# Tuning a minibinder against a Yersiniaceae GNAT family N-acetyltransferase

The target, a GNAT family N-acetyltransferase: MAQQIVTLTDYPHFADVCAAWAFGQWGSQRGGTLERTRQRFALCSKPSEDFLTLLLIDGERPLGMASLWPSDDHHRMDLSPWLAGVFVHPDHRRQGIAQRLEQAIVSAAQQRSHPVLHLITDHSEGLYAGWGWQTIERRQQYGDEVVVMEKRL

The starting minibinder, 68 residues long: SYTEVDNGIDHKYHQAWILIDTGKITTKAALKKFFEKELKAAPKKFPKNAAELKKIFDGMYNLVKKRL

Predicted starting complex, target first:
């Protein structure tokens, strides 16, 4: 079985897959554009101390992604860094892939000596709470309640 | 996780990061001019008041300037 977690930097040909997932999941519904999303993941495919995208792949088949970014919430530019862009292909959900990617991003953040990691979510508070994240802010945003959470590293 | 970027606000700090990484912005003064230009254009693009926009773009400058 060939499932493994890899970096987008080592597998840059998956950048457009990541962009398509992120645009389909968030950007198309929030006034984004595919081109801006492609620019984001092109940035994430370069060697960087600040931007990292991980994928879980099965052979040549990408199944999910997660990122470490300097910011994912323009209302909290005082917080950095963030677990961001967690996406698992719908056919492969509920198989522990999101948690494996979360754990890999947490490990990468620890290796980079970050004391705290942040995230923002509208529907997954309970999931992340179960993985040890704590809510630090609640607010209304575009008709949804969102929470900002942190995990001390 | 979830990205709350509407109308591309958060894309502006990504753009600034790219400009630094490619050598197009090399000083804090040039970075500040980049964000001042974006802030000037922002009221036509984003449904936020002037004080809120200033806070956001100042925060982006403070985050991104650490690259320089």
């Amino acid at each position: 079985m060939a499932q493994q977690i890899v970096t987008l930097t080592d597998y840059p040909h998956f950048a457009d897959v990541c962009a398509a997932w992120a645009f389909g999941q968030w950007g198309s519904q929030r006034g984004g554009t595919l081109e801006r999303t492609r620019q984001r993941f092109a940035l994430c495919s370069k060697p960087s101390e600040d931007f990292l995208t991980l994928l879980l792949i099965d052979g040549e088949r990408p199944l999910g992604m997660a990122s470490l970014w300097p910011s994912d919430d323009h209302h909290r530019m005082d917080l950095s860094p963030w677990l961001a862009g967690v996406f698992v292909h719908p056919d492969h959900r509920r198989q522990g892939i999101a948690q494996r990617l979360e754990q890999a991003i947490v490990s990468a953040a620890q290796q980079r000596s970050h004391p705290v990691l942040h995230l923002i979510t509208d529907h997954s508070e309970g999931l992340y709470a179960g993985w040890g994240w704590q809510t630090i802010e609640r607010r209304q945003q575009y008709g949804d309640e969102v929470v900002v959470m942190e995990k001390r590293l | 996780s979830y990205t709350e970027v509407d109308n591309g606000i958060d894309h502006k700090y990504h753009q600034a990061w790219i400009l630094i990484d490619t050598g197009k912005i090399t000083t804090k003064a040039a970075l500040k001019k980049f964000f001042e230009k974006e802030l000037k254009a922002a009221p036509k693009k984003f449904p936020k008041n002037a004080a809120e926009l200033k806070k956001i773009f100042d925060g982006m400058y403070n985050l991104v300037k650490k690259r320089l």

Binder helix 1 covers most of the site. It passes a target helix carrying R36, Q39, R40 and L43, and target loops carrying D50, F51, P70, H74 and Y142. Binder helix 3 lies alongside, against target P70, H74 and M77.

Structures and outcomes here are all computed: a prediction, not an assay, decides each verdict. Each mutant is made from and compared with the reference, meaning the best design so far. Mutations are always in the binder.

## The middle of helix 1

As far as predicted binding goes, H11→Y/W17→H/M60→W is detrimental. In the reference, H11 hydrogen bonds to target Q39, W17 rests on target D50, F51 and P70, and M60 in helix 3 meets target M77. The mutant has no reliable pose. Histidine offers less nonpolar surface than tryptophan, while the other two mutations add bulk, and any of these changes could be responsible.

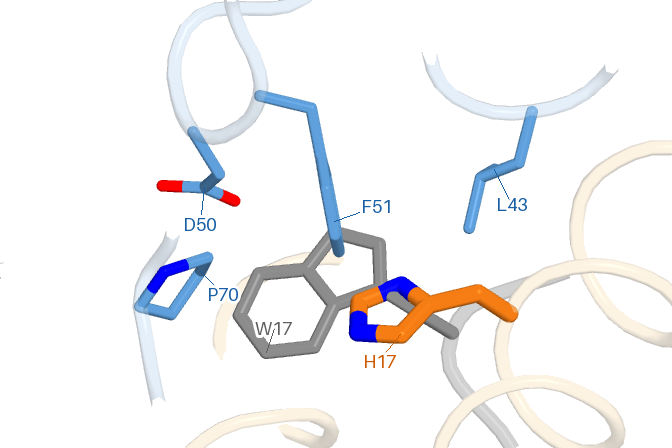
W17→H beside target L43, D50, F51 and P70, with the old side chain gray, the new one orange and target residues blue. Each close-up shows one of several predicted models, with close polar atoms joined by dashes; the text counts only contacts that most of the models share.

Introducing W17→A alone lowers the predicted affinity. The binder can no longer be placed with confidence, and this time one position accounts for it. A methyl group presumably cannot replace the broad indole ring that covers target F51 and P70.

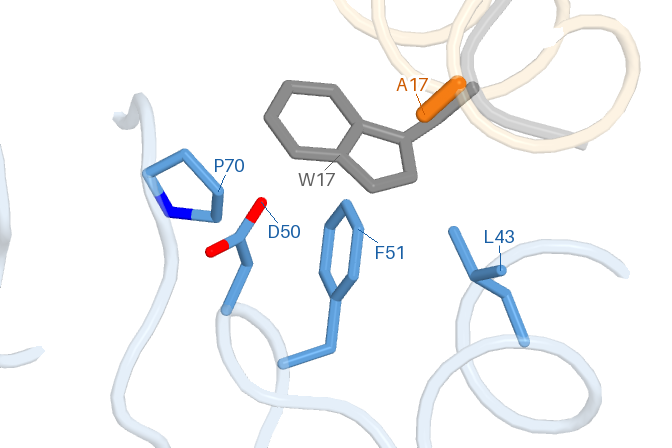
W17→A beside target L43, D50, F51 and P70.

Adding H14→L should make binding much tighter. Histidine sits against target R40 and F51, and leucine keeps both while also reaching target L43. A nonpolar side chain likely suits this patch, where even the arginine offers a hydrocarbon stem. Further away, binder Y2 gains a hydrogen bond to target D122. This mutant becomes the reference.

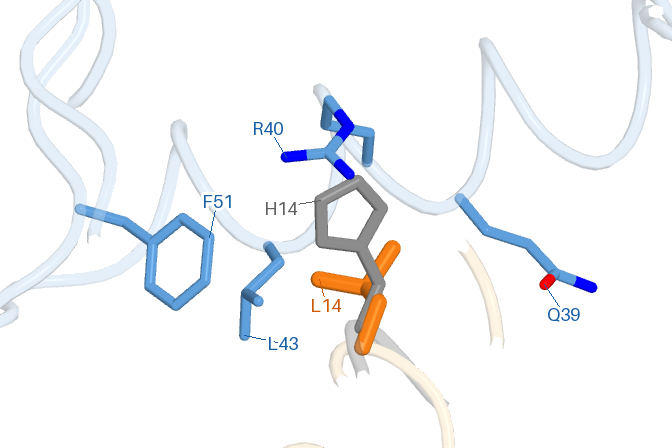
H14→L among target Q39, R40, L43 and F51.

The D10→S/W17→Y/M60→L variant is predicted to bind far worse. Reference D10 hydrogen bonds to target H74, including its backbone, and serine may be too short to do the same. Tyrosine offers target F51 a smaller ring system, and leucine is less flexible than methionine beside target M77. With no trustworthy pose, these explanations remain guesses.

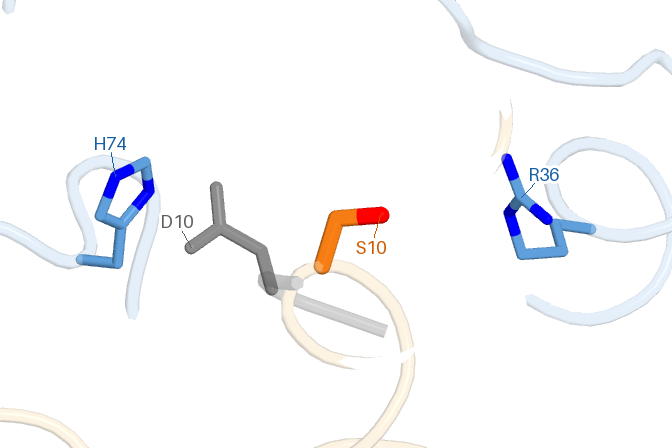
D10→S near target R36 and H74, with the mutant laid onto the reference pose.

## Along helix 1 and across to helix 3

For modelled binding, E4→Q/G8→F is beneficial. E4 has a salt bridge to target R36 and a backbone hydrogen bond to target G32, while G8 only grazes target G31 and R36. Neither new side chain makes a lasting contact, so their own contacts don't explain the gain.

The binder does shift, however. Its N7 now hydrogen bonds to target R36 and the backbone of target G31, and its Y13 reaches target M77, while its S1 lets go of target W26 and D72. Both mutations are carried forward.

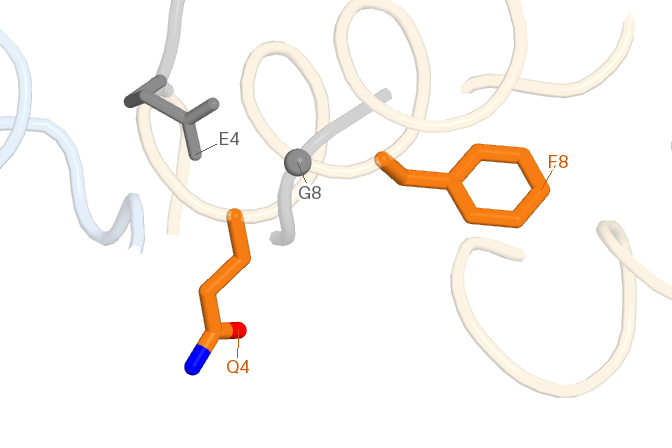
E4→Q/G8→F with the old binder laid onto the new pose and no target residue near enough to draw.

Introducing D21→L/L63→S lowers the expected affinity. Leucine at 21 stays on target L43 and adds target F51, but gives up the salt bridge to target K46. In helix 3, L63 lies against target P70 and M77, whereas serine only brushes the latter. Either the lost charge pair or the lost nonpolar cover could explain the decline.

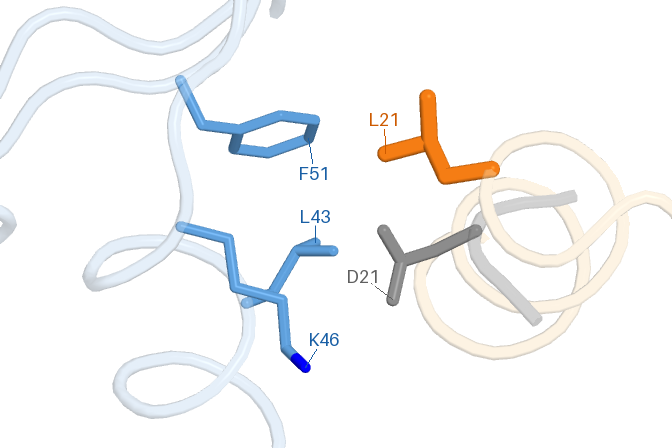
D21→L beside target L43, K46 and F51.

Adding L14→Q/I56→E/L63→E should make binding much weaker. In the reference, L14 contacts target R36 and R40, I56 contacts target H74, and L63 contacts target P70 and M77. All three become polar or charged, and no dependable pose emerges. The cost of stripping water from such groups is a plausible reason.

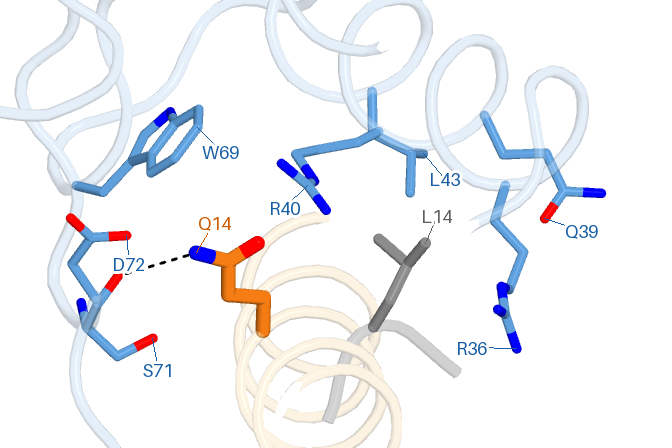
L14→Q with surrounding target residues, including R36, Q39, R40 and L43.

The N7→D/G59→P variant binds about equally well in the prediction. Aspartate trades N7's hydrogen bonds for a salt bridge to target R36, and proline makes fuller contact with target M77 than glycine does. Meanwhile, binder L63 leaves target M77 and binder R67 loses its salt bridge to target E49. Gains and losses may cancel, and the reference stays.

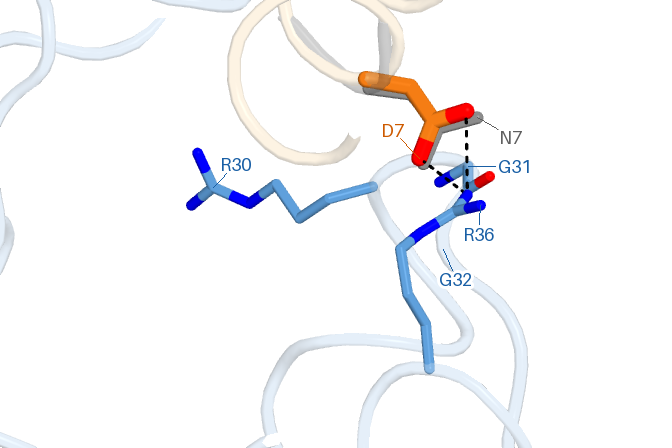
N7→D beside target R30, G31, G32 and R36.

In terms of predicted binding, N7→L/Y13→E/R67→K is strongly detrimental. Leucine's side chain cannot form N7's hydrogen bonds, and glutamate removes the ring that Y13 sets against target S71 and M77. Lysine keeps the charge R67 uses to pair with target E49 and D50, though not its forked geometry. The mutant's placement is too uncertain to show which change matters.

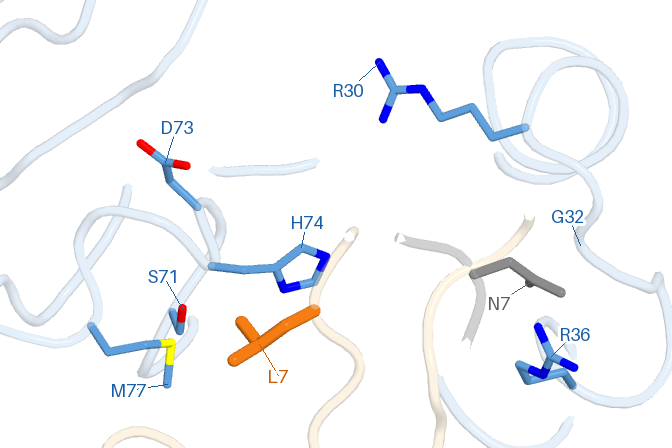
N7→L laid onto the reference pose, with target residues including R30, G32, R36 and H74.

Introducing D6→M/W17→L/R67→H sharply lowers the computed affinity. Methionine touches target H75 and Y142 but lacks D6's hydrogen bond to that tyrosine. Of W17's three partners, leucine retains only target F51. Histidine at 67 hydrogen bonds to target D50, but the salt bridges to target E49 and D50 are gone. Binder I56 and L63 lose contacts too, suggesting that helix 3 sits less snugly.

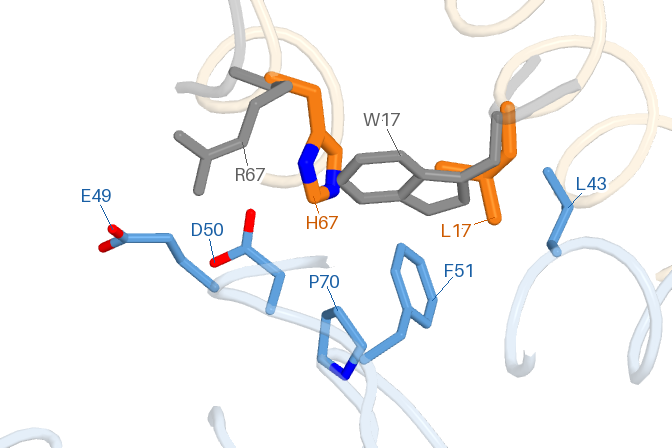
R67→H and W17→L near target L43, E49, D50, F51 and P70.

## Facing the target's H74 and F51 loops

Adding Y2→Q/I9→W/D10→L should weaken binding greatly. Reference Y2 leans on target Y142, I9 leans on target H74, and D10 just reaches that same histidine. No convincing pose is found for the mutant. Tryptophan might crowd the loop, and leucine removes a negative charge near target R36 and R40.

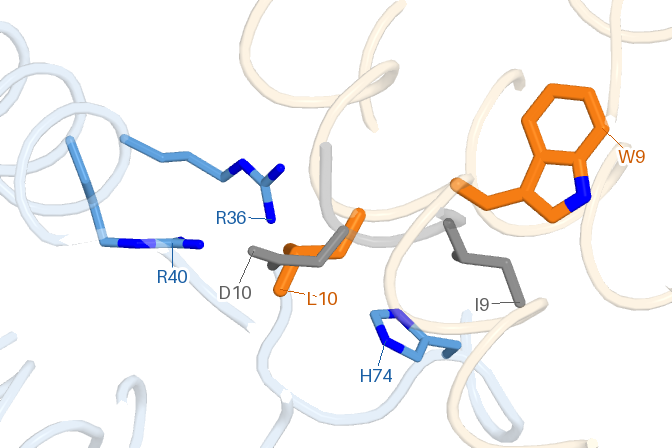
D10→L and I9→W laid onto the reference pose, near target R36, R40 and H74.

The Y2→F/D10→Y/M60→V variant is expected to bind much worse. Position 2 loses only a hydroxyl, but position 10 swaps a small acid for a large ring beside target H74. Valine has less reach toward target M77 than methionine and is less comfortable in a helix. The pose is unresolved, so the cause remains open.

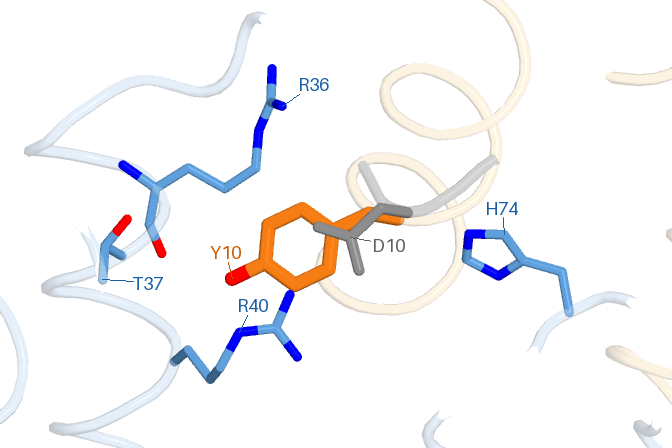
D10→Y laid onto the reference pose, near target R36, T37, R40 and H74.

As far as computed binding goes, Y13→V/L14→Y/W17→L is very harmful. Valine touches target P70 in place of target S71 and M77, and leucine at 17 loses target P70. Tyrosine at 14 gains neighbours, including target L43, C44 and F51, and hydrogen bonds to target W69. The binder also moves, taking Y2 and D6 out of their packing against target Y142. A well-connected residue evidently doesn't guarantee a better interface overall.

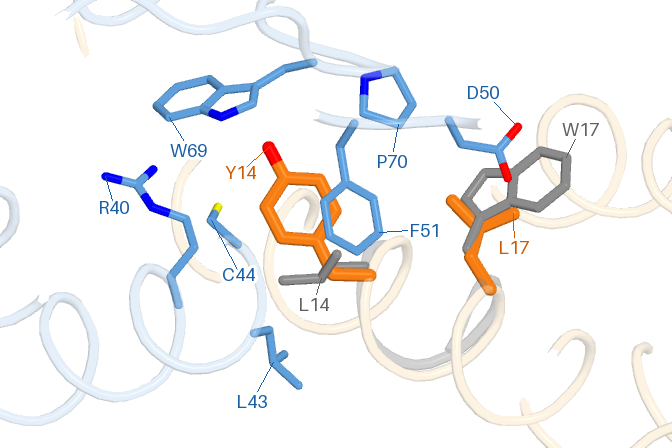
L14→Y and W17→L near target R40, L43, F51, W69 and P70, with the old binder laid onto the new pose.

Introducing E52→F/R67→M into helix 3 greatly reduces the predicted affinity. Phenylalanine settles against target H75, which E52 hardly reaches. Methionine stays beside target D50 but cannot make arginine's salt bridges to target E49 and D50, and binder N7 loses its hydrogen bond to target R36. Lost charge pairing is a reasonable suspect, although R67→M is never tested alone.

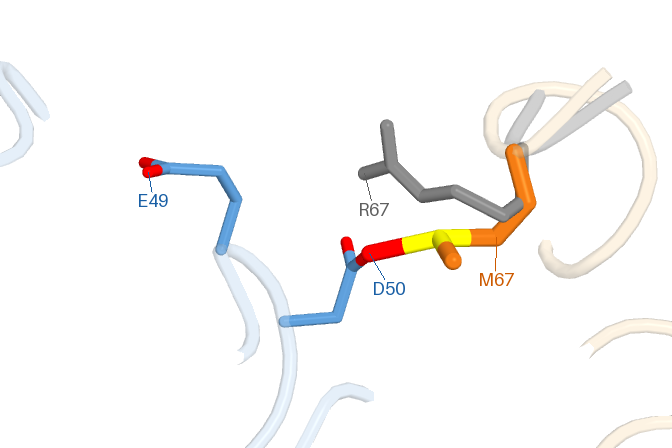
R67→M beside target E49 and D50.

Adding D10→L/I56→N should make binding far weaker. Both positions face target H74 in the reference, D10 lightly and I56 more fully, and the mutant has no well-defined pose. Placing a nonpolar group near the target's arginines and a polar one at a packing position may mismatch both surroundings.

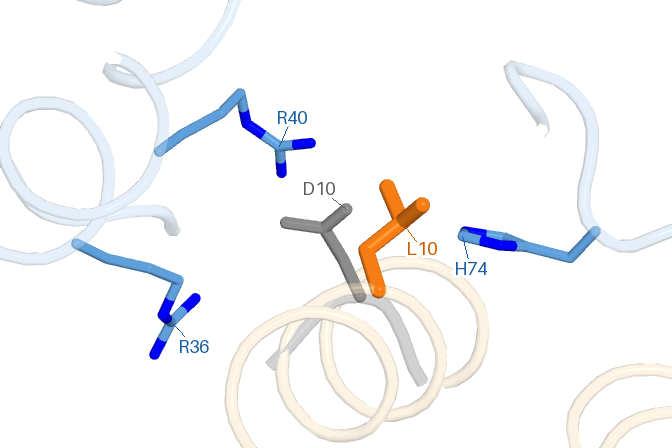
D10→L laid onto the reference pose, beside target R36, R40 and H74.

## The two ends of helix 1

The Y2→Q/T3→M/H11→E variant is predicted to bind better. Methionine lies against target R30 and Y142, which threonine only skims. Glutamine at 2 keeps just a light touch on target Y142, as does glutamate at 11 on target R36.

Nearby, binder D6 gains a hydrogen bond to target H75, and binder D10 a salt bridge to target R36. Binder N7 switches its backbone partner from target G31 to target R30. The gain could come from the new packing or from this polar network, and all three mutations enter the reference.

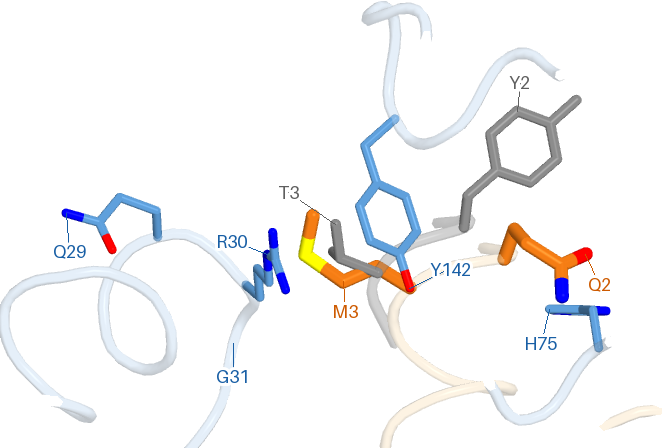
T3→M and Y2→Q near target Q29, R30, G31, H75 and Y142.

Introducing D21→A/T26→K leaves the predicted affinity about where it is. Alanine loses the salt bridge to target K46 and most of the contact with target L43. Position 26, in a binder loop, has no consistent partner before or after. That salt bridge therefore looks dispensable here, which hints that the earlier D21→L/L63→S decline has another cause. Neither mutation is kept.

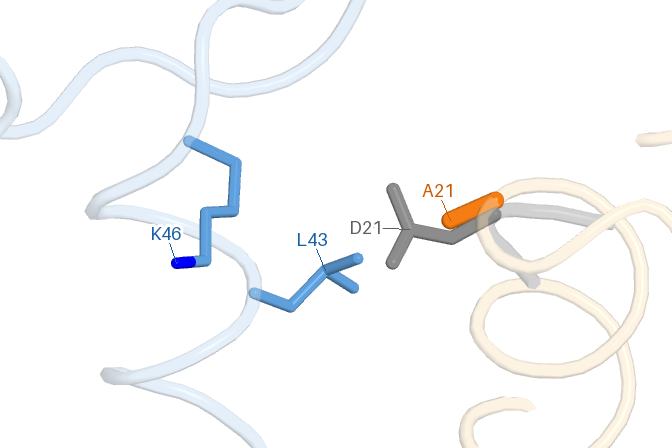
D21→A beside target L43 and K46.

Adding D6→E should make no real difference to binding. The longer acid keeps the hydrogen bond to target H75 and rests against both target H75 and Y142, though it no longer hydrogen bonds to the tyrosine. Binder N7 regains its bond to the backbone of target G31. Either acid seems to fit, and the reference retains D6.

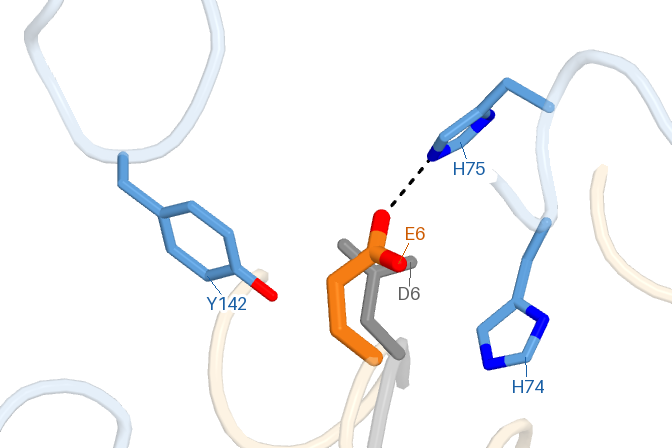
D6→E beside target H74, H75 and Y142.

## The interface as a whole

The best design combines H14→L, E4→Q/G8→F and Y2→Q/T3→M/H11→E. It is predicted to bind far better than the start, with a confidently modelled interface.

Its sequence: SQMQVDNFIDEKYLQAWILIDTGKITTKAALKKFFEKELKAAPKKFPKNAAELKKIFDGMYNLVKKRL

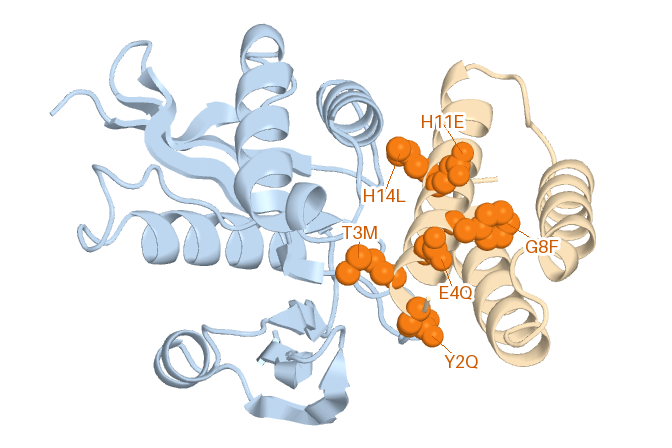
The whole final complex, with the target pale blue, the binder pale orange and side chains that differ from the start as orange spheres.

The predictions favor a nonpolar centre on binder helix 1, and single mutations support two positions directly. Leucine beats histidine at 14, against the target helix around R40. Tryptophan beats alanine at 17, over target F51 and P70, and every combination that shrinks this residue also fares worse.

Contacts and combined mutations suggest keeping an aromatic Y13 and nonpolar I9, M60 and L63 against the target surface formed by P70, H74 and M77. At position 3, methionine has the reach to meet target R30 and Y142.

Around that centre, the predictions favor matched polar groups: either acid at 6 for target H75, asparagine or aspartate at 7 for target R36, aspartate at 10 for target R36, R40 and H74, and arginine at 67 for target D50. Every mutant replacing D10 or R67 does far worse, though always with other mutations present, whereas D21 appears more forgiving. The changes to avoid, on this evidence, are shrinking W17, making the nonpolar face of helix 3 polar, and giving up the charges at 10 and 67.